Lecture notes: antibody variants on a nucleotidyltransferase domain surface

The surface covered here is a mostly helical patch, continued by a neighboring loop and strand, on the polymerase beta nucleotidyltransferase domain-containing protein of Conservatibacter flavescens. The binder is an antibody Fv, a heavy-chain and a light-chain variable domain. Structures and outcomes alike were computed, not measured, and real binding may differ.

Target sequence: MMFGLTQRVIDKINTVFMAYPEVEKVIIYGSRAKGTFREGSDIDLAMIGEHLNENLRSRIYWQLDDLDTPYLFDLSLLSSITNEKLIADIKRDGQPFYIKNKENE

Starting antibody, heavy chain then light chain: VH: EVQLVESGGGLIQPGGSLRLSCAASGLTLSRYAMHWVRQAPGKGLEWVSVLFRAGDTYYADSVKGRFTISRNNSKNTLYLQMNSLRAEDTAIYYCARNLNLALDSWGQGTLVTVSS VL: DIQMTQSPSSVSASVGDRVTITCRASQGIDTSLAWYQQKPGKAPQLLIYAASTLQSGVPPRFSGSGSGTDFTLTITSLQPEDFASYYCQQSYSGPELTFGGGTKVEIK

Modelled complex:
Amino acid sequence: MMFGLTQRVIDKINTVFMAYPEVEKVIIYGSRAKGTFREGSDIDLAMIGEHLNENLRSRIYWQLDDLDTPYLFDLSLLSSITNEKLIADIKRDGQPFYIKNKENE
Amino acid sequence: EVQLVESGGGLIQPGGSLRLSCAASGLTLSRYAMHWVRQAPGKGLEWVSVLFRAGDTYYADSVKGRFTISRNNSKNTLYLQMNSLRAEDTAIYYCARNLNLALDSWGQGTLVTVSS
Amino acid sequence: DIQMTQSPSSVSASVGDRVTITCRASQGIDTSLAWYQQKPGKAPQLLIYAASTLQSGVPPRFSGSGSGTDFTLTITSLQPEDFASYYCQQSYSGPELTFGGGTKVEIK
């Protein structure tokens, strides 16, 4: 288990990201990245990619929401976050969740 | 069995307000994204709004600022608050469950007529 | 906005006929397309999602195909209960759903 999630759940989430070549990297942050999570804690994710935009974020969010998991998602574009405290928290505590495979390019 | 039952439709004058309800049985509403879709008499289907599981809401441009989607989890009921109604809002309103990026369960609809 | 254009707007057919309905998206939507049947005075019912996956309980005479921009619903042997209106719907553009204008299948 990573971040308090089974590999099955992680695989479901990453299958969504793999469908979008614009998604270069995803950072998990918040309680699951810090290890302070409870069983029902949300999954907080920030996406990185030069060609990501709000339309793509919203479409990816919908697909995550549609997954057969008990978890709620908070999905953002890292480049769009303006809250300075949140940016600092992600830099301090954030961990890689998904990295686009460069060898498959 | 999954059932969705809309109510609260009726005849209203332009500028008026109505609140539609969608009572669910056989499913827990908060586990699914839920939609409102409308159909004007003799016309096609038009998407109105969605409420996602986490509470995010989105609206068609034609209703944005006038309509509000919400739910009460303890009553297992979805709502559509419709304000500043116009003649073009006349339609049968359906609630529907989102599953597999499609609307797999629909209510029977409730008619809203906006006429002087 | 992604526009969905259905054709034909209506078709007259007899029981036993093969009926083909098309739906074109104004831009690529991969396989993010659903088909619905609506009988007069009734709510729509889901037939097909993900372009080609039959919803549980839908008769196998219904099939869907296509990807990208061009999609087809086919009824291989029309039955009396199949006289209805049919709608496509895209789910590619994020939270918004867009429906096609509908196709009415009528008895000849």

Residues are numbered sequentially along each chain. On the target, Trp62 sat near the middle of the patch, touched by heavy-chain Phe52, Asn98 and Leu101 and by light-chain Ser91 and Leu97. To one side lay the acidic residues Asp65 and Asp66, facing the heavy chain; to the other lay Arg59, facing the light chain. Each variant below changed the best design so far and was compared with it.

1. The first replacement was heavy-chain Ala54→Ile, in CDR-H2. Ala54 made only slight contact with target Tyr61, Asp65, Leu72 and Phe73. The variant was expected to be a weaker binder, so Ala54 stayed. The model did not settle on a reliable position for Ile54; its extra bulk may have been hard to fit in a spot occupied by a small residue.

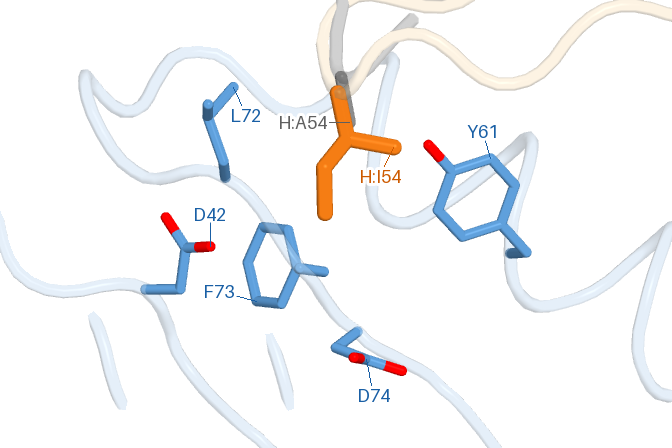
Close-up of heavy-chain Ala54→Ile near target Tyr61, Leu72 and Phe73, with the old side chain gray, the new one orange and the target blue. Dashes in these pictures mark polar contacts in a single prediction; only those that persist from model to model count as bonds in the text.

2. Next came heavy-chain Ser30→Arg, in CDR-H1, where Ser30 had no steady contact with the target. Predicted binding was essentially unchanged, and Ser30 was kept. Arg30 found no steady partner either. Elsewhere, heavy-chain Asp56 lost its packing on Tyr61 and Asn98 its hydrogen bond to Asp66. An added charge probably counts for little where it reaches nothing.

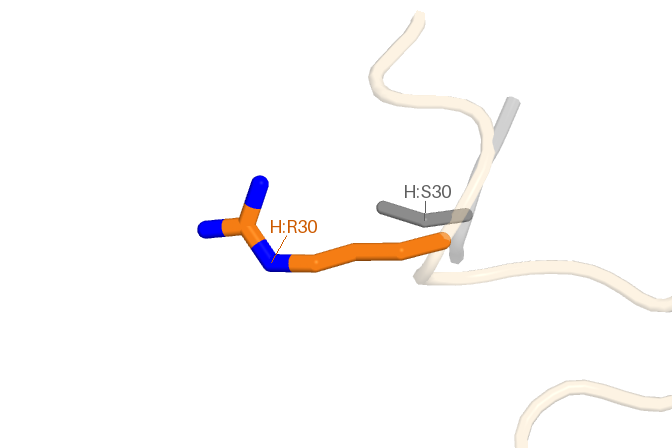
Close-up of heavy-chain Ser30→Arg, with no target residue close enough to be drawn.

3. Heavy-chain Arg53→Thr altered a busy CDR-H2 position. The Arg53 side chain formed a salt bridge with target Asp65, hydrogen-bonded to the backbone of Asp65 and Tyr71, and packed against Asp65 and Leu72. The replacement was predicted to diminish binding, and Arg53 remained. No dependable contacts could be read for Thr53, but it is short and uncharged, so it could not have replaced the salt bridge.

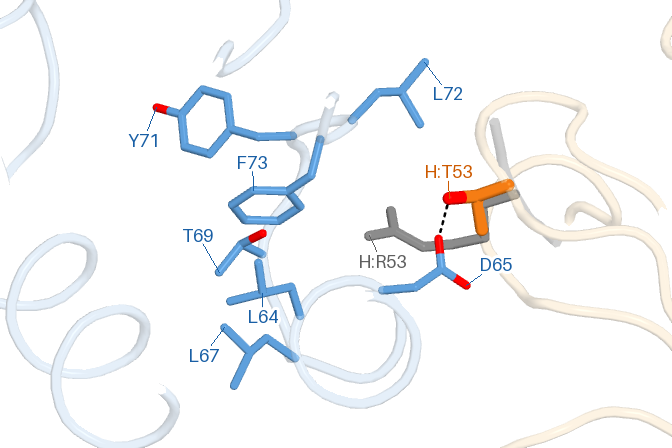
Close-up of heavy-chain Arg53→Thr near target Asp65, Thr69, Tyr71 and Leu72.

4. Light-chain Pro95→Lys was a CDR-L3 replacement. Pro95 lay at the edge of the contact, just grazing target Ser58 and Trp62. This variant was expected to be a stronger binder and became the best design so far, carrying Lys95 forward. Lys95 packed against Ser58, perhaps because its longer side chain reached further. Heavy-chain His35 also gained packing on Trp62, while Asp56 lost packing on Tyr61 and Asn98 lost its hydrogen bond to Asp66.

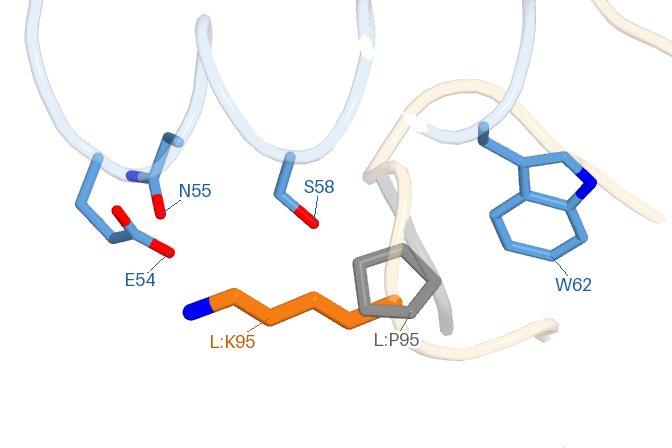
Close-up of light-chain Pro95→Lys near target Glu54, Asn55, Ser58 and Trp62.

5. Heavy-chain Arg53→His returned to the position facing Asp65. Arg53 still had its salt bridge, its side-chain hydrogen bonds and its packing, and its own backbone now hydrogen-bonded to Asp65 as well. The replacement was predicted to diminish binding greatly, so Arg53 stayed. His53 had no trustworthy placement. Histidine is shorter than arginine and often uncharged, which may have made it a poor partner for Asp65.

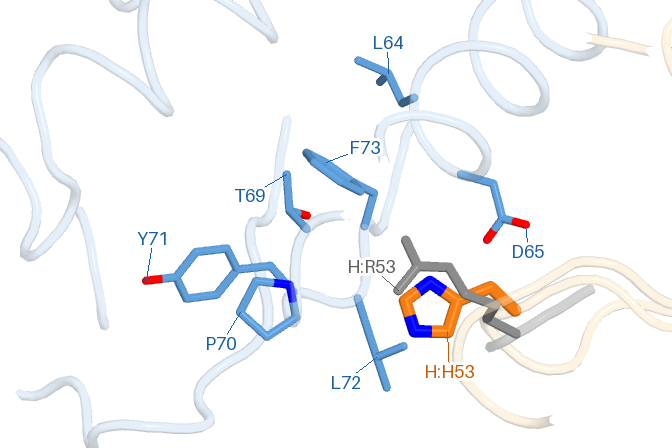
Close-up of heavy-chain Arg53→His near target Asp65, Thr69, Tyr71 and Leu72.

6. Three replacements came together: heavy-chain Leu101→Ala in CDR-H3, and light-chain Gly94→Ser and Glu96→Lys in CDR-L3. Leu101 packed on target Trp62, Gln63 and Asp66 and made a backbone hydrogen bond to Asp66. Gly94 made one to Ser58, and Glu96 only brushed Trp62. The variant was expected to be a much weaker binder, and none of the three was kept. The new contacts could not be resolved. Alanine offers less nonpolar surface than leucine, but the loss cannot be assigned to any one change.

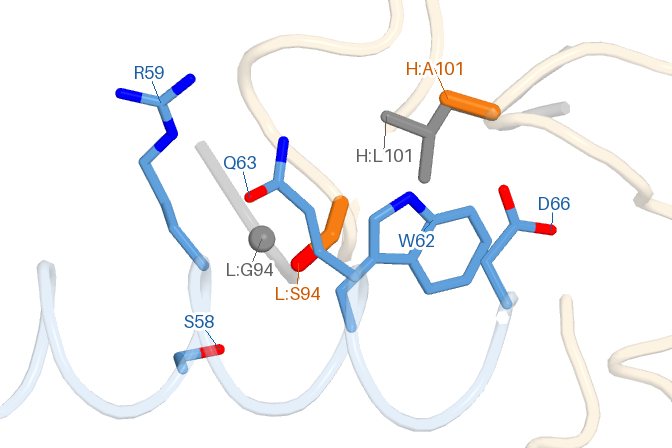
Close-up of heavy-chain Leu101→Ala and light-chain Gly94→Ser near target Ser58, Trp62, Gln63 and Asp66.

7. Heavy-chain Arg53→Lys tried another basic residue in place of Arg53, with its salt bridge, hydrogen bonds and packing at Asp65, Tyr71 and Leu72. Predicted affinity was about the same, and Arg53 was retained. Lys53 kept the backbone hydrogen bond to Asp65, and its side chain hydrogen-bonded to the backbone of Asp65, Thr69 and Tyr71. It packed on Asp65 but no longer on Leu72, while heavy-chain Arg31 gained packing on Pro70. The preserved positive charge near Asp65 may explain why so little was lost.

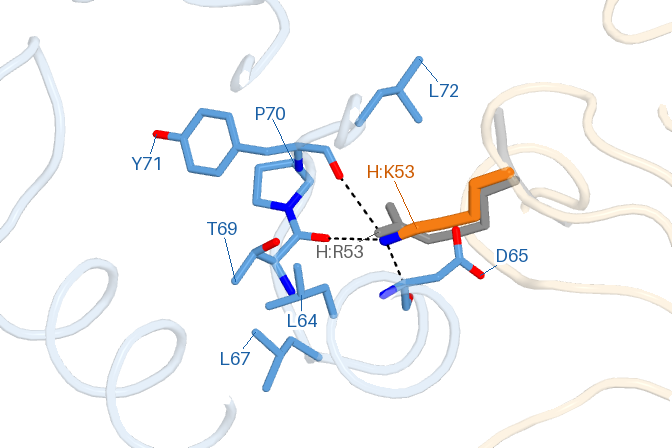
Close-up of heavy-chain Arg53→Lys near target Asp65, Thr69, Pro70, Tyr71 and Leu72.

8. This variant combined heavy-chain Tyr58→His with light-chain Tyr92→Lys and Leu97→Ile. Tyr58 only skimmed target Arg57 and Ser58. Tyr92 packed on Arg59 and hydrogen-bonded to it through both side chain and backbone, and Leu97 packed on Trp62. Together the replacements were expected to reduce affinity, and all were dropped. No reliable new contacts emerged. Lys92 would have set a positive charge near that of Arg59, a plausible drawback, though the trial does not isolate it.

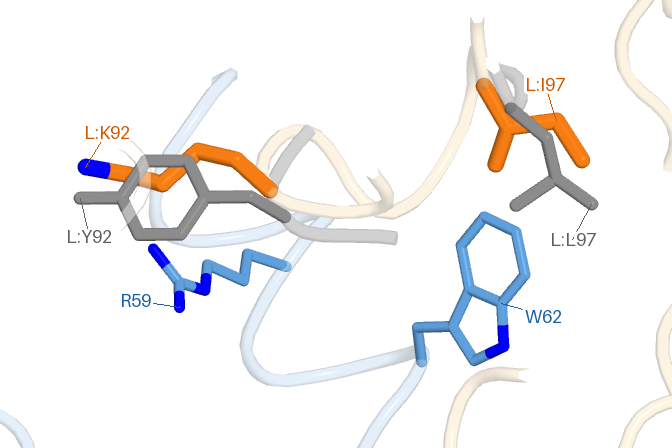
Close-up of light-chain Tyr92→Lys and Leu97→Ile near target Arg59 and Trp62.

9. Light-chain Gly94→Asp was tested alone. Gly94, in CDR-L3, gave a backbone hydrogen bond to target Ser58. The variant was predicted to be a far weaker binder, and Gly94 stayed. Asp94 could not be placed with any certainty. Glycine has no side chain, so the likeliest problem is the added bulk; a negative charge near Arg59 did not rescue it.

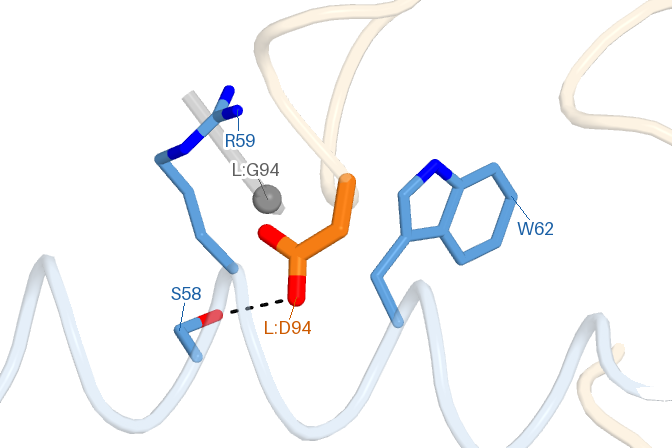
Close-up of light-chain Gly94→Asp near target Ser58, Arg59 and Trp62.

10. Light-chain Asp30→Tyr, in CDR-L1, replaced an acidic residue that formed a salt bridge with target Arg59. It was expected to be a weaker binder, so Asp30 remained. The position of Tyr30 was not reliably predicted. Tyrosine carries no negative charge to pair with Arg59, which probably contributed to the loss.

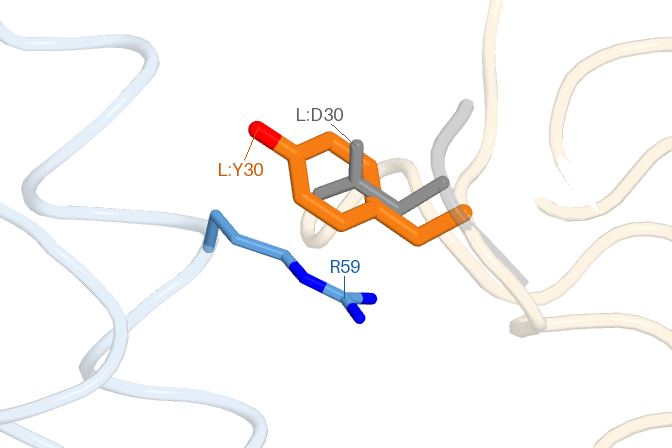
Close-up of light-chain Asp30→Tyr near target Arg59.

11. Heavy-chain Ala54→Ser was joined by light-chain Ser93→Met and Gly94→Asp. Ala54 lightly touched target Tyr61, Asp65, Leu72 and Phe73; Ser93 lightly touched Asn55, Ser58 and Arg59; Gly94 held its backbone hydrogen bond to Ser58. This combination was predicted to reduce binding sharply, and nothing was carried forward. The new contacts were too uncertain to read. Asp94 alone had given a similarly large predicted loss, so the effects of Ser54 and Met93 remain unknown.

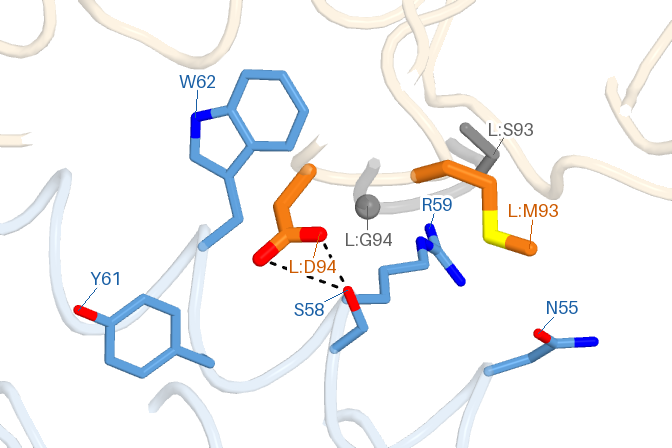
Close-up of light-chain Ser93→Met and Gly94→Asp near target Asn55, Ser58, Arg59 and Trp62.

12. Heavy-chain Leu99→Pro and Leu101→Tyr were combined with light-chain Leu97→Phe. Leu99 barely met target Asp66. Leu101 packed on Trp62, Gln63 and Asp66, with a backbone hydrogen bond to Asp66, and Leu97 packed on Trp62. The variant was expected to bind much more weakly, and the three leucines stayed. No contacts were predicted dependably. Larger aromatic rings may have crowded the surface around Trp62, but the separate contributions are unknown.

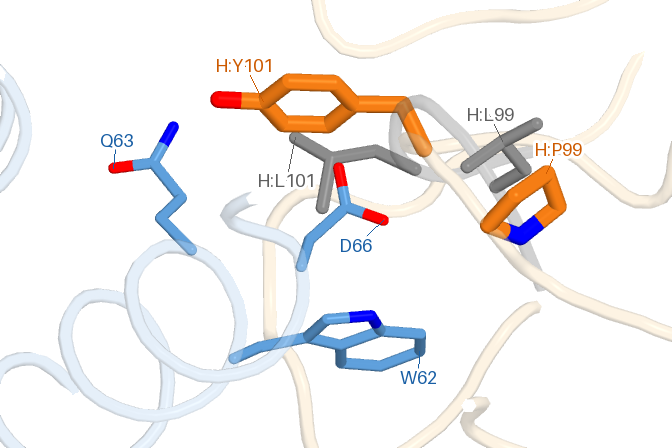
Close-up of heavy-chain Leu99→Pro and Leu101→Tyr, laid onto the earlier design's pose, near target Trp62, Gln63 and Asp66.

13. Light-chain Tyr92→Pro removed a CDR-L3 side chain that packed on and hydrogen-bonded to target Arg59; the Tyr92 backbone hydrogen-bonded there too. The replacement was predicted to boost binding greatly, and Pro92 joined Lys95 in the best design so far. Pro92 packed on Trp62 instead, a reasonable match between nonpolar surfaces. On the heavy chain, Val50 gained packing on Trp62, Asp56 packed on Tyr61, and Tyr58 hydrogen-bonded to Ser58. Lys95 lost its packing on Ser58.

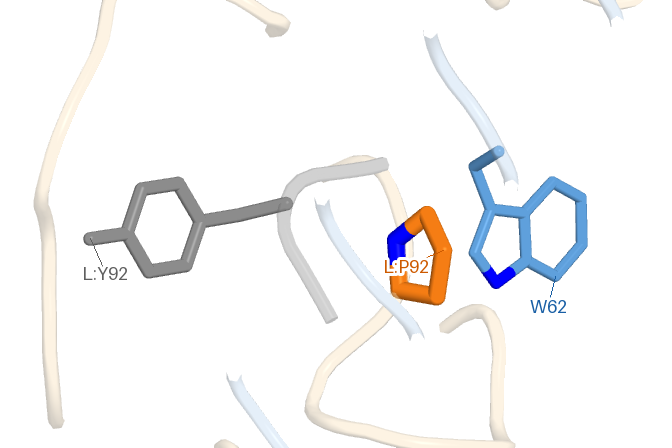
Close-up of light-chain Tyr92→Pro, with the old binder laid onto the new pose, near target Trp62.

14. Heavy-chain Phe52→Leu changed a CDR-H2 residue packed on target Tyr61, Trp62 and Asp65. Affinity was expected to fall steeply, and Phe52 was kept. Leu52 still packed on Trp62 but not on Tyr61 or Asp65. His35 and Val50 lost their packing on Trp62, and Arg53 lost its backbone hydrogen bond to Asp65. New contacts, including a salt bridge from heavy-chain Arg31 to Asp68, did not offset this. Leucine lacks the aromatic ring that probably suited Tyr61 and Trp62.

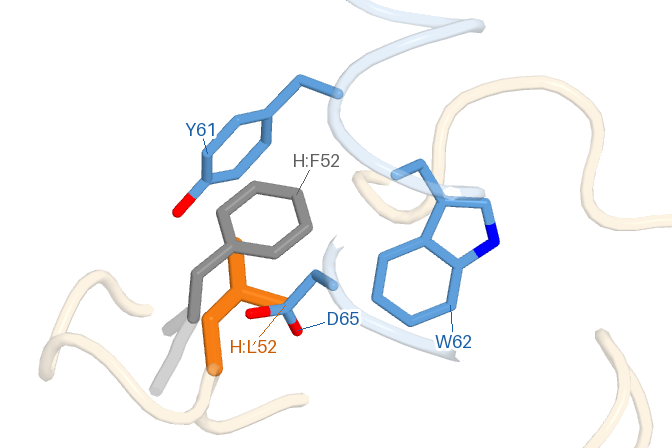
Close-up of heavy-chain Phe52→Leu near target Tyr61, Trp62 and Asp65.

15. Heavy-chain Asp56→Val came with light-chain Asp30→Tyr and Gly94→Leu. Asp56 hydrogen-bonded to and packed on target Tyr61, Asp30 hydrogen-bonded to Gln63, and Gly94 made backbone hydrogen bonds to Ser58 and Trp62. The variant was predicted to be a far weaker binder, and all three were rejected. Tyr30 did gain packing on Tyr20, Leu56 and Arg59 and a hydrogen bond to Glu22. Val56, however, had no steady contact, and Leu94 only grazed Asn55. Lost polar contacts are a likely cause, shared among the changes.

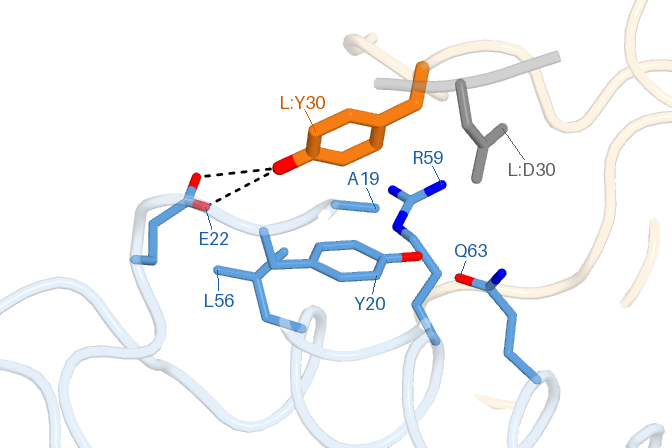
Close-up of light-chain Asp30→Tyr near target Tyr20, Glu22, Leu56, Arg59 and Gln63.

16. Heavy-chain His35→Tyr and Tyr58→Val accompanied light-chain Pro92→Ala. His35 and Pro92 each packed on target Trp62; Tyr58 packed on Ser58 and Trp62 and hydrogen-bonded to Arg57 and Ser58. Binding was predicted to drop severely, and the earlier residues stayed. The new arrangement was not predicted reliably. Valine cannot form tyrosine's side-chain hydrogen bonds, though the other two changes may matter as much.

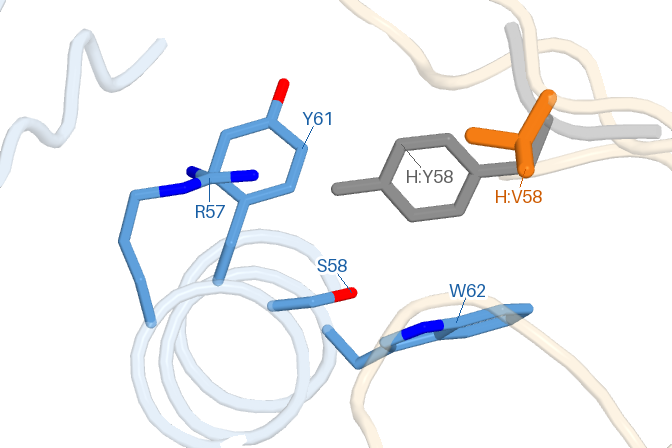
Close-up of heavy-chain Tyr58→Val, laid onto the earlier design's pose, near target Arg57, Ser58, Tyr61 and Trp62.

17. Heavy-chain Leu29→Val was grouped with light-chain Ser32→Tyr and Pro92→Tyr. Leu29 had no steady target contact, Ser32 slightly touched target Gln63, and Pro92 packed on Trp62. The variant was expected to enhance affinity, and all three replacements were carried forward. Tyr32 packed on and hydrogen-bonded to Gln63, while Tyr92 regained its packing and hydrogen bonds at Arg59. Val29 still touched nothing steadily. Arg53 gained a side-chain hydrogen bond to the Thr69 backbone, but some heavy-chain contacts with Arg57, Trp62 and Asp65 were lost. Tyrosine's larger, partly polar side chain may have helped, but the gain belongs to the group.

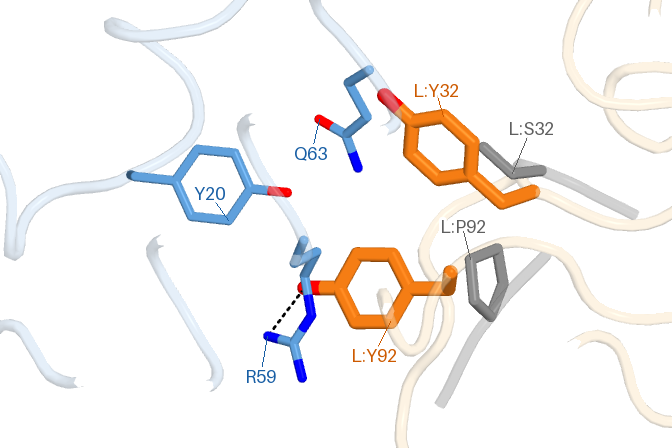
Close-up of light-chain Ser32→Tyr and Pro92→Tyr, with the old binder laid onto the new pose, near target Tyr20, Arg59 and Gln63.

18. Light-chain Lys95→Pro restored the starting residue at a position where Lys95 now only skimmed target Asn55 and Trp62. The variant was predicted to be a much weaker binder, so Lys95 stayed. Pro95 just touched Ser58 and Trp62. Light-chain Ser91 gained packing on Trp62, but Val50 lost its own there, Ala54 its packing on Leu72, and Tyr58 its hydrogen bond to Ser58. The direct contacts of residue 95 do not explain so large a change.

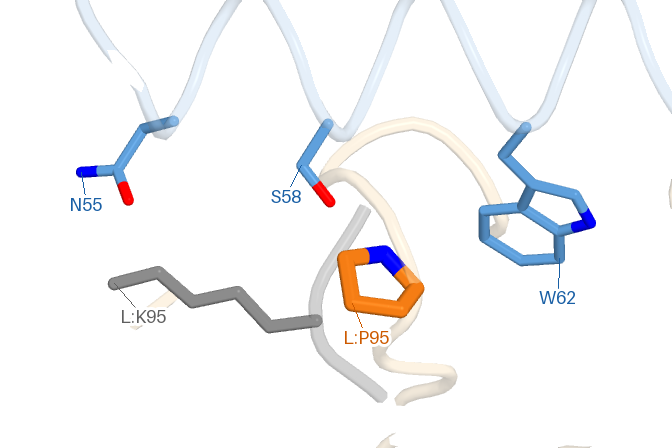
Close-up of light-chain Lys95→Pro near target Asn55, Ser58 and Trp62.

The overall best was therefore the variant from paragraph 17, with heavy-chain Val29 and light-chain Tyr32 and Lys95 differing from the start. It was predicted to bind far more strongly than the starting antibody.

Final antibody, heavy chain then light chain: VH: EVQLVESGGGLIQPGGSLRLSCAASGLTVSRYAMHWVRQAPGKGLEWVSVLFRAGDTYYADSVKGRFTISRNNSKNTLYLQMNSLRAEDTAIYYCARNLNLALDSWGQGTLVTVSS VL: DIQMTQSPSSVSASVGDRVTITCRASQGIDTYLAWYQQKPGKAPQLLIYAASTLQSGVPPRFSGSGSGTDFTLTITSLQPEDFASYYCQQSYSGKELTFGGGTKVEIK

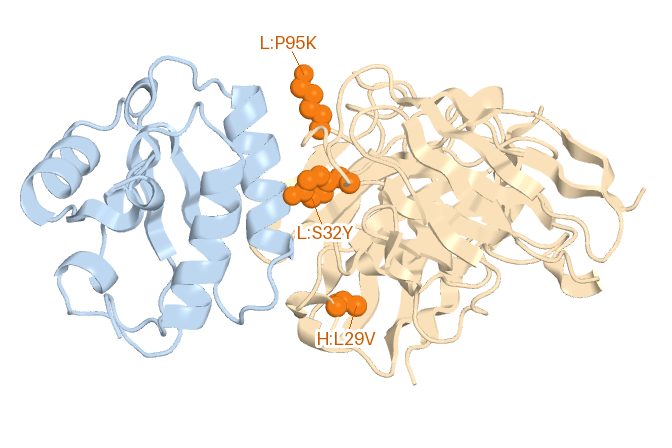
The whole final complex, with the target pale blue, the binder pale orange and the side chains that differ from the start shown as orange spheres.

What does this target want from a binder? The predictions favor a long, positively charged residue at heavy-chain 53, beside target Asp65: Arg and Lys came out about equal, while Thr and His were weaker. They favor aromatic Phe at heavy-chain 52, against Tyr61 and Trp62. Heavy-chain 54 seems to want a small residue; Ile was unfavorable, and Ser was never tested alone.

On the light chain, the predictions favor Gly at 94, where Asp alone was costly and Ser and Leu appeared only in losing groups. Asp at 30 was preferred to Tyr, and Lys at 95 was preferred to Pro in two different backgrounds, although its contacts do not fully show why. Position 92 depended on its surroundings: Pro improved on Tyr in one background, yet Tyr returned within a stronger group that also brought Tyr32 to Gln63.

Heavy-chain Asp56, Tyr58 and Leu101 and light-chain Leu97 all contact the patch in the final model, but were changed only in groups, so keeping them is a cautious choice, not a proven need. The things to avoid are losing the positive charge facing Asp65, trimming the aromatic contact at heavy-chain 52, and adding a side chain at light-chain 94.